# Side-chain swaps in a minibinder against an RNA polymerase sigma subunit

The target was an RNA polymerase sigma subunit from Bacteroidota, or possibly one domain of it. Its largely helical site combined hydrophobic side chains with charged and polar ones. The binder was an 85-residue minibinder with three helices.

Target sequence: MEKGTRRSELAKWVRLYTKDLLLWAINKTADRHLAEDLVQETFLAAAENMEAFKGDSQVRTWLLGILKNKIAEYYTRTLRKYVGRPLPMEDLSTYFVAGGHWTKEAQPNAWGASAENLTDIPAFNRILDNCIEHLPEIMNACIRLKFLDEKKGAQICQELGITATNYWQLIRRAKLQLRDCLENNWFKAK

Starting binder sequence: MRALYEMVRRELGPKFTRREARALDRTFFRGDRLFRRLMRVIESGRASEEELERAIREFRRGRHAFLDVVIVVVLSVQGIDAARQ

In silico complex, binder last:
Amino acid sequence: MEKGTRRSELAKWVRLYTKDLLLWAINKTADRHLAEDLVQETFLAAAENMEAFKGDSQVRTWLLGILKNKIAEYYTRTLRKYVGRPLPMEDLSTYFVAGGHWTKEAQPNAWGASAENLTDIPAFNRILDNCIEHLPEIMNACIRLKFLDEKKGAQICQELGITATNYWQLIRRAKLQLRDCLENNWFKAK
Amino acid sequence: MRALYEMVRRELGPKFTRREARALDRTFFRGDRLFRRLMRVIESGRASEEELERAIREFRRGRHAFLDVVIVVVLSVQGIDAARQ
């Protein structure tokens, strides 16, 4: 090992593969900002999970596998917006020939065009609403009364039968749980 | 972070208070700077494990601060929209 060698290899990977991953992600999403986010998440995941890389495949293949999973999750999230038109997940394997190079079928038009405008407020709101639904009942009530009903803290305390100290604790904890839920369901995608 | 920031700023920005817009911008750009610093630490090839772990932690904190603001501003706009109906 071990760790010093892995850090040196990670630096090498970033230098060698960032442009390639970014171009691939731009090609698939037709959205530079989303592509940057997906590549960002790919390298963060690689840095956090280097121990899971067994070393028996090419690093490019491994990094691209991570990126493909994140892109696939992004498309799954957006299929609800484009009813009746799912992108087959197995078709992602047709984007590379042996050795990891682009295929002709991986050109932007056929795939990228269906991905346009896939990041939108309704998609985010669906994930946030689901996160709120999974909060403990009292925290759910606090969040909804504060933000959706726009009630003041004193009124919320009276309605829920809680102290002001408990109220602030519940709001703080609810925000932390919502943040973790969004981190896992919007950025990390499984 | 950037796709979410651009979406929120573009679609909900007209409904933000000045304070909300400033908080969103500040936390996003701080998180973006922290990510760029993390990438520089990685690309140097000479960072200790402690330096790398610190850079990851700092970026995560920056992104958490950004998400905290996003949650508040999105929920606030939802409340405003509900009140207008």
């Amino acid at each position: 090992m071990e760790k010093g060698t892995r850090r040196s290899e990670l630096a090498k990977w970033v230098r060698l593969y960032t442009k390639d991953l970014l171009l691939w992600a731009i090609n698939k999403t037709a959205d530079r900002h989303l592509a940057e986010d997906l590549v960002q998440e790919t390298f963060l995941a690689a840095a956090e999970n280097m121990e899971a890389f067994k070393g028996d495949s090419q690093v490019r293949t491994w990094l691209l596998g991570i990126l493909k999973n994140k892109i696939a999750e992004y498309y799954t999230r957006t299929l609800r917006k484009y009813v009746g038109r799912p992108l087959p997940m197995e078709d992602l394997s047709t984007y590379f020939v042996a050795g990891g190079h682009w295929t002709k079928e991986a050109q932007p038009n056929a795939w990228g065009a269906s991905a346009e405008n896939l990041t939108d407020i309704p998609a985010f709101n669906r994930i946030l609403d689901n996160c709120i639904e999974h909060l403990p009942e009292i925290m759910n009530a606090c969040i909804r009364l504060k933000f959706l009903d726009e009630k003041k803290g004193a009124q919320i305390c009276q309605e829920l039968g809680i102290t002001a100290t408990n109220y602030w604790q519940l709001i703080r904890r609810a925000k932390l749980q919502l943040r973790d839920c969004l981190e896992n369901n919007w950025f990390k995608a499984k | 972070m950037r796709a979410l920031y651009e979406m929120v700023r573009r679609e909900l920005g007209p409904k933000f208070t000045r304070r909300e817009a400033r908080a969103l911008d500040r936390t996003f750009f701080r998180g973006d700077r922290l990510f760029r610093r993390l990438m520089r630490v990685i690309e140097s090839g000479r960072a200790s494990e402690e330096e790398l772990e610190r850079a990851i932690r700092e970026f995560r904190r920056g992104r958490h601060a950004f998400l905290d603001v996003v949650i508040v501003v999105v929920l606030s706009v939802q409340g405003i929209d509900a009140a207008r109906q």

All structures and binding outcomes were computed, and none was confirmed by experiment. A script chose the swaps, and each step was made on the best design so far and compared with it.

In the starting model, binder helix 3 laid L67, V70, I71, V72, V74 and L75 against a surface that included target F124, L128, F147, L178, L182 and F187. Helix 1 met target H33, I121, F124 and W186, and helix 2 lay near target V14, Q40 and F43.

## Helix 3 and its neighbor, helix 2

In step 1, the binder swap I80->R increased predicted affinity for the target. Near the end of helix 3, I80 had made a backbone hydrogen bond to target E150, whereas the arginine only grazed that residue. Binder R63 also lost its packing against target F187. A positive charge may have suited the acidic surroundings better than isoleucine, but no salt bridge appeared, and the contacts did not explain the gain. The swap was carried forward.

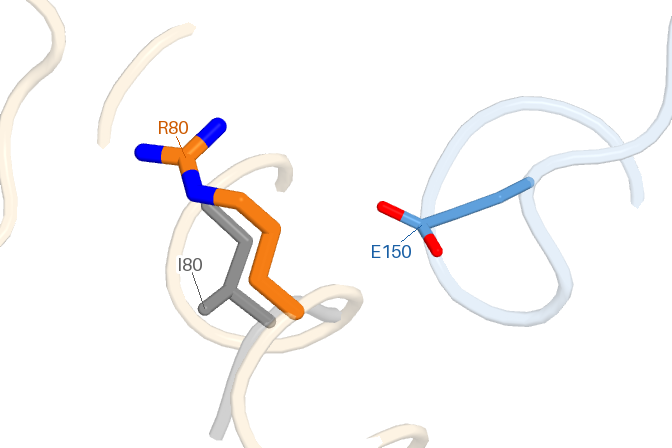
Binder I80->R beside target E150, with the old side chain in gray, the new one in orange and the target in blue. Here and below, any dashes link polar atoms that lie close in one sampled model; the text follows the consensus of the predictions, so the two can differ.

Step 2 combined F35->H, E53->W and F59->Q, and the predicted verdict was that they destabilized binding. Binder F35 had packed against target Q40, F59 had brushed the same residue, and E53 had no stable partner. The variant could not be placed reliably on the target, so its contacts were unknown and no single swap could be blamed. It was set aside.

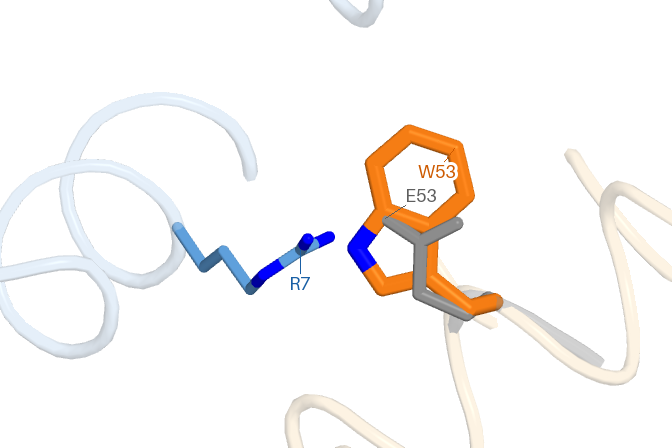
Binder E53->W near target R7, overlaid on the earlier pose.

For step 3, comprising F35->Q, E53->D and H64->D, the computed binding outcome was a large loss against the best design so far. Binder H64 had rested on target R179 and hydrogen-bonded to target E183. An aspartate there might have been repelled by E183, although the F35 ring was removed at the same time. No dependable pose was available to test either explanation, and the swaps were dropped.

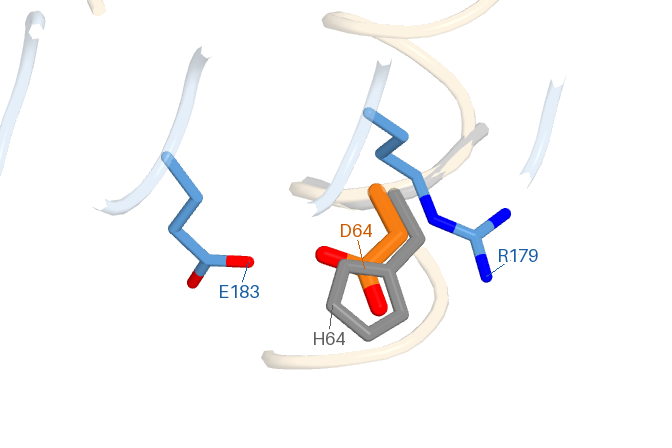
Binder H64->D with target R179 and E183, overlaid on the earlier pose.

In step 4, the model suggested that L52->V with V74->L left affinity far lower than before. Binder L52 had made only glancing contact with target R7, while V74 had sat against target F124 and L128. The larger leucine may have crowded that hydrophobic patch, but the variant's placement was uncertain and neither swap was tested alone. Neither was kept.

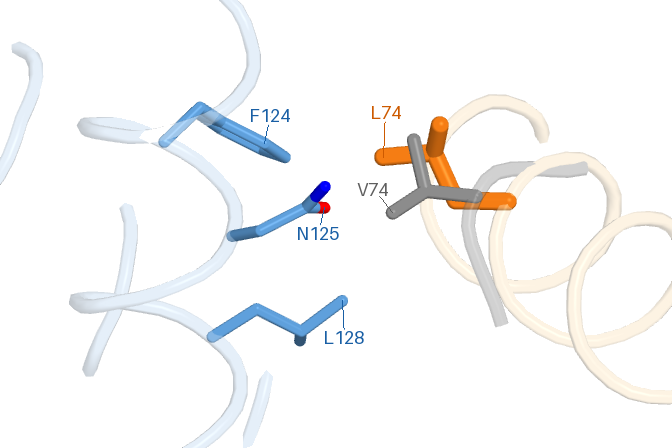
Binder V74->L with target F124, N125 and L128.

## The target's C-terminal helix and the surrounding contacts

Modeling of step 5 suggested that, upon M7->A and R63->Q, the binder roughly retained its affinity. M7, in binder helix 1, had touched target T119, D120, I121, F124 and W186, of which alanine still reached T119 and I121. Binder Q63 gave up the salt bridges that arginine had made with target E41 and E183, while binder M1 gained packing on target F187. The long methionine and the salt bridges thus appeared dispensable, unless other changes offset their loss. The best design so far was unchanged.

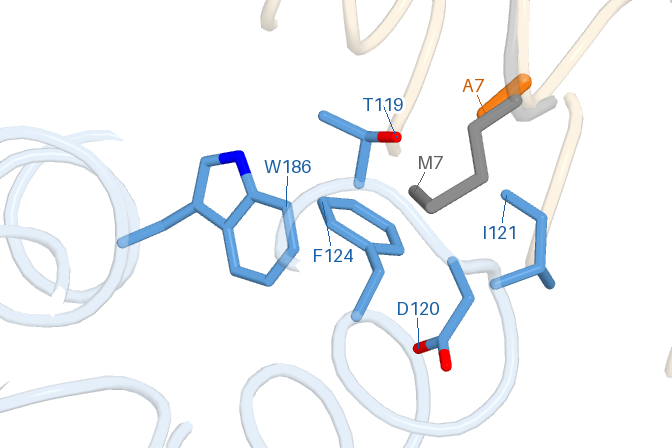
Binder M7->A with target T119, D120, I121, F124 and W186.

In step 6, the single swap R63->F decreased the binder's predicted affinity. Phenylalanine could not reproduce the salt bridges to target E41 and E183, and the model did not settle on a trustworthy arrangement. Because step 5 had lost those bridges with little effect, a poor fit of the ring in this particular design seemed a likelier cause than the missing charge alone. The swap was not adopted at this step.

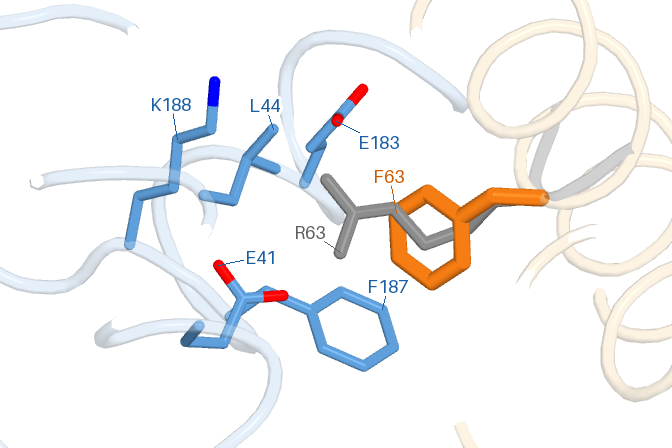
Binder R63->F with target E41, L44, E183, F187 and K188, overlaid on the earlier pose.

Step 7 introduced E43->L, H64->R and L67->Y, a set predicted to be strongly destabilizing for binding. Binder E43 had contacted target R15 through packing and a backbone hydrogen bond. Binder H64 and L67 had both lain against target R179 and E183, with L67 also reaching F187. Arginine may have brought like charges together near R179, and tyrosine may have been too bulky for the leucine's space. Without a reliable pose these remained inferences, and the variant was discarded.

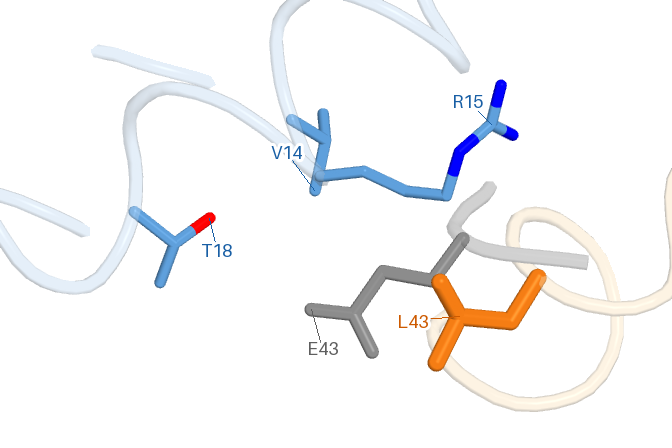
Binder E43->L with target V14, R15 and T18, overlaid on the earlier pose.

The predicted binding outcome of step 8, which made E6->F, E43->L and I71->N, was a large loss. Binder E6 had leaned on target H33 and binder E43 on target R15, while binder I71 had nestled among target L178, R179 and L182. Placing a polar amide between leucines was a plausible cost, since it would shed water with few hydrogen bonds in return. The new contacts could not be determined, however, and the other swaps may have contributed. None was retained.

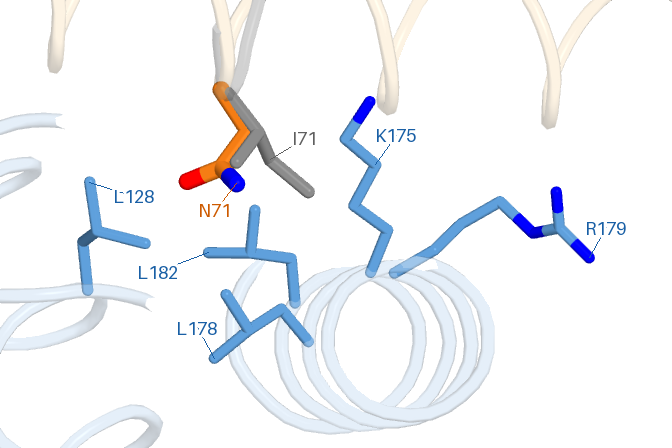
Binder I71->N with target L128, K175, L178, R179 and L182, overlaid on the earlier pose.

## The surfaces around target I121, F124 and H33

For step 9, the model indicated that M7->I with Q78->P left affinity lower than before. Binder M7 had packed around target I121 and F124, and binder Q78 had hydrogen-bonded to target N125. Proline lacks both the side-chain amide and the backbone NH, so it may have removed that bond and distorted helix 3. The pose was too uncertain to separate the two swaps, and the pair was rejected.

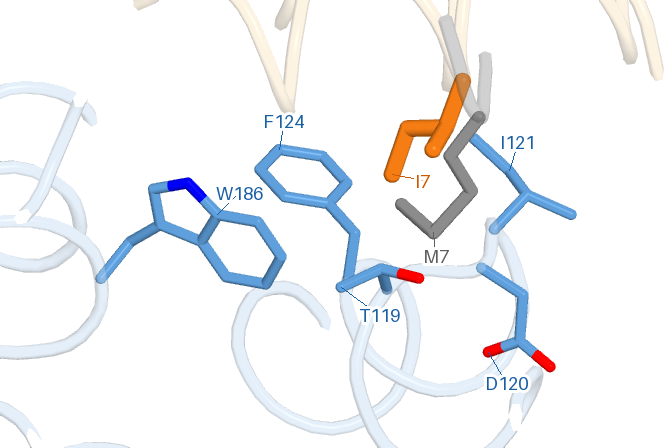
Binder M7->I with target T119, D120, I121, F124 and W186.

Upon F35->T and V70->F in step 10, modeling suggested that the binder lost much of its affinity. Binder V70 had packed directly against target F124, where a phenyl ring may not have had room. Threonine also replaced the ring that had met target Q40. No credible complex emerged to apportion the loss, although it resembled step 4, which also enlarged a valine facing F124. The swaps were left behind.

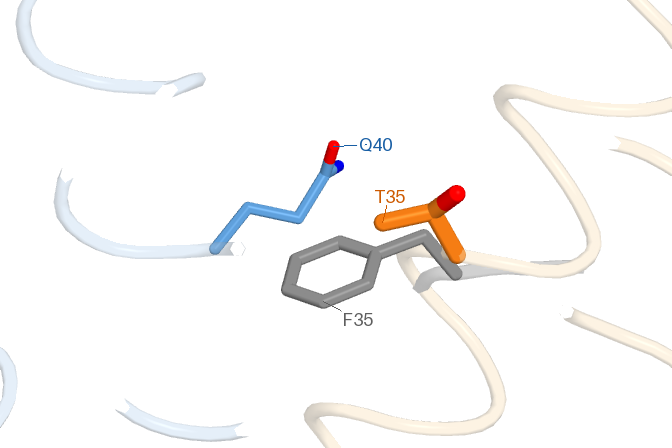
Binder F35->T beside target Q40, overlaid on the earlier pose.

In step 11, E11->G with R80->K did not appreciably alter predicted affinity. Glycine lost the packing that binder E11 had made on target I121, while lysine, like arginine, only skimmed target E150. The binder also shifted on the target. The E11 contact therefore seemed to be a minor one, and lysine seemed an adequate stand-in at position 80, perhaps because it kept the charge. The best design so far retained E11 and R80.

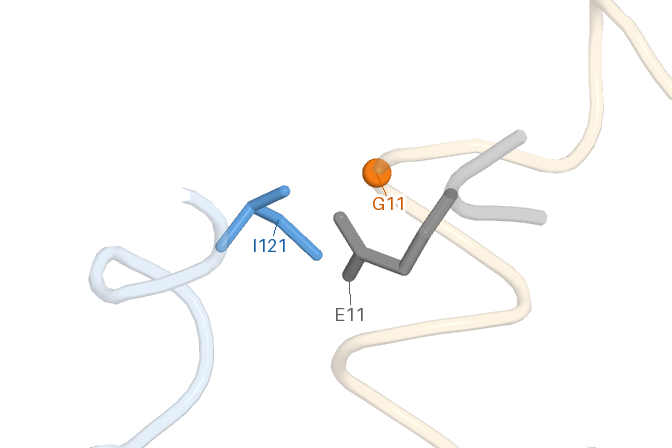
Binder E11->G beside target I121.

Step 12 consisted of E6->D, and the computed verdict was neutral for binding. The shorter acid still packed against target H33 and added a hydrogen bond to it, and binder I42 picked up a contact with target A11. The new bond may have been worth little because it competed with water. The swap was not carried forward.

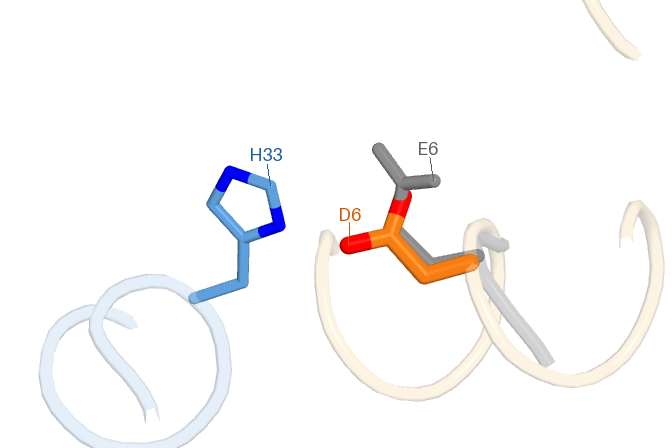
Binder E6->D beside target H33.

## The length of helix 3 and the adjoining face of helix 1

For step 13, comprising V8->L, E53->M and A82->R, the predicted binding outcome was a gain over the best design so far. Binder A82 had lacked a stable partner, whereas arginine packed against target L148 and formed a salt bridge with target D149. Binder position 8 only grazed target I121 before and after, and position 53 made no consistent contact in either form. The arginine offered the most visible explanation, but the pose also moved and no swap was isolated. All three were carried forward alongside R80.

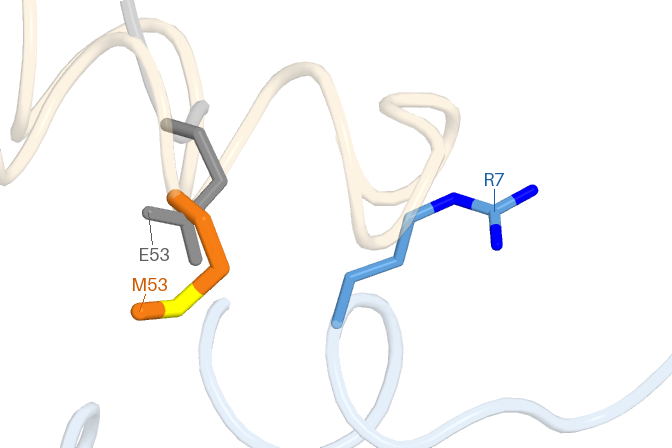
Binder E53->M near target R7.

In step 14, the model suggested that D68->Y with L75->I left affinity far lower than before. Binder D68 had formed a salt bridge with target R179, which tyrosine could not replace. Binder L75 had fitted against target L128 and F147, where a side chain branched closer to the backbone might have fitted less well. Either swap could have mattered, and the variant's position on the target was unresolved. Both were dropped.

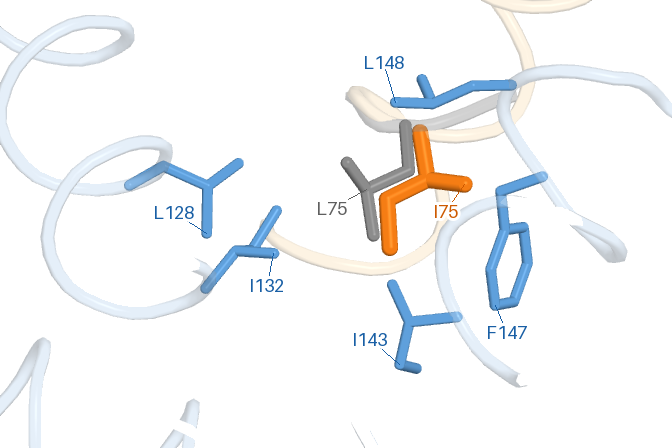
Binder L75->I with target L128, I132, I143, F147 and L148, overlaid on the earlier pose.

Modeling of step 15 suggested that, upon M7->I and R63->F, the binder gained affinity. Binder I7 packed on target T119, D120 and I121, giving up methionine's contacts with F124 and W186. Binder F63 exchanged a salt bridge to target E183 for packing against target Y82, E183, W186 and F187, a largely aromatic setting suited to its ring. The pose shifted, and binder L8, I42 and L52 gained packing on target I121, L79 and L92, respectively.

Both swaps were kept. Each had appeared in a poorer variant before, R63->F alone and M7->I together with a proline. The swaps and repositioning of step 13 may have made the aromatic site accessible to F63, or the ring may have depended on I7.

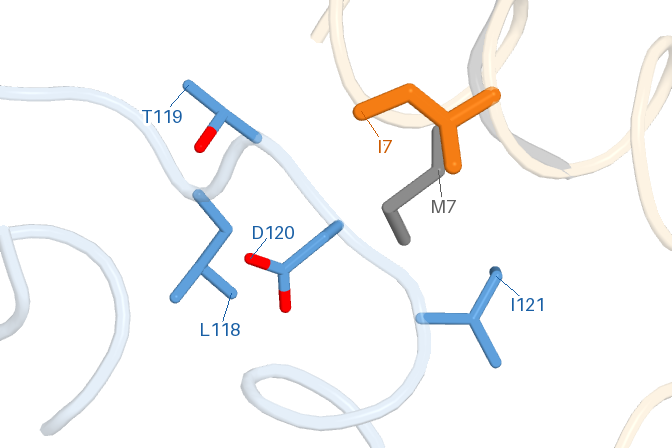
Binder M7->I with target L118, T119, D120 and I121, with the old binder overlaid on the new pose.

In step 16, E49->L, I71->L and R80->K together decreased predicted affinity. Binder L49 still touched target F96 but lost the backbone hydrogen bond to target Y95. Binder L71 kept target L178 and L182 while trading R179 for K175, and binder K80 stayed at the fringe of target E150. Elsewhere, binder I42 and R57 gained hydrogen bonds involving the backbone, with target W102 and T29, respectively. Binder R57 lost its packing on target Y75, however, as did binder V72 on target F147. The lost contacts may have outweighed the new ones, and the swaps were not kept.

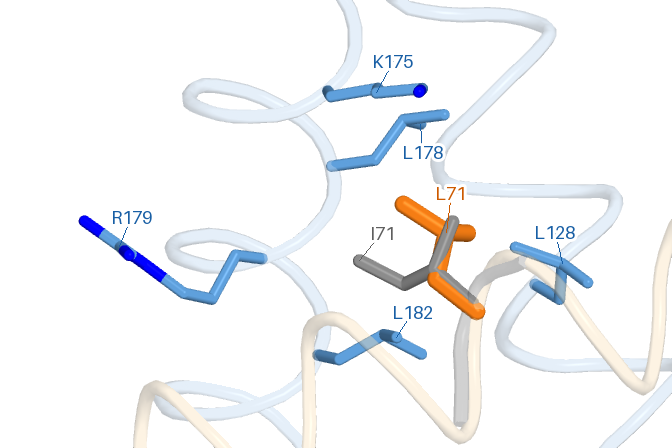
Binder I71->L with target L128, K175, L178, R179 and L182.

## The interface as a whole

The best design overall came from step 15, and its predicted binding was far better than that of the start. It carried M7->I, V8->L, E53->M, R63->F, I80->R and A82->R.

Final binder sequence: MRALYEILRRELGPKFTRREARALDRTFFRGDRLFRRLMRVIESGRASEEELMRAIREFRRGFHAFLDVVIVVVLSVQGRDRARQ

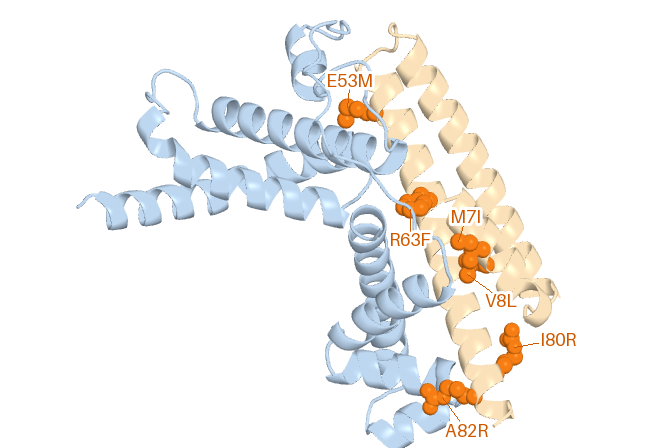
The final complex, with the target in pale blue, the binder in pale orange and side chains that differ from the start as orange spheres.

The final interface was modeled with confidence. Helix 3 kept its hydrophobic face on the target, but the early contacts near target V14, H33 and Q40 were gone. Instead, binder L38, I42, L52, M53 and I56 covered a surface including target Y75, L79, L92, F96 and W102, and binder E50 and R60 formed salt bridges with target K28 and D31.

For this target, the predictions favored a closely fitted aliphatic face on binder helix 3. L67 and I71 lay along the target's C-terminal helix, small valines at positions 70 and 74 faced target F124, and L75 met target L128 and F147. Around that face they favored matched polar partners, with binder H64, D68, Q78 and R82 meeting target E183, R179, N125 and D149, respectively, and a basic residue at position 80. Phenylalanine at binder position 63 was favored only in the later design, together with I7, where it reached the target's aromatic side chains.

Binder positions 6 and 11 tolerated the swaps tried. The predictions disfavored variants that enlarged positions 67, 70 or 74, replaced I71 or L75, disturbed the H64 or D68 pairings, or put proline at position 78. Each of those swaps came with others, so they marked changes to avoid without establishing the cost of any one.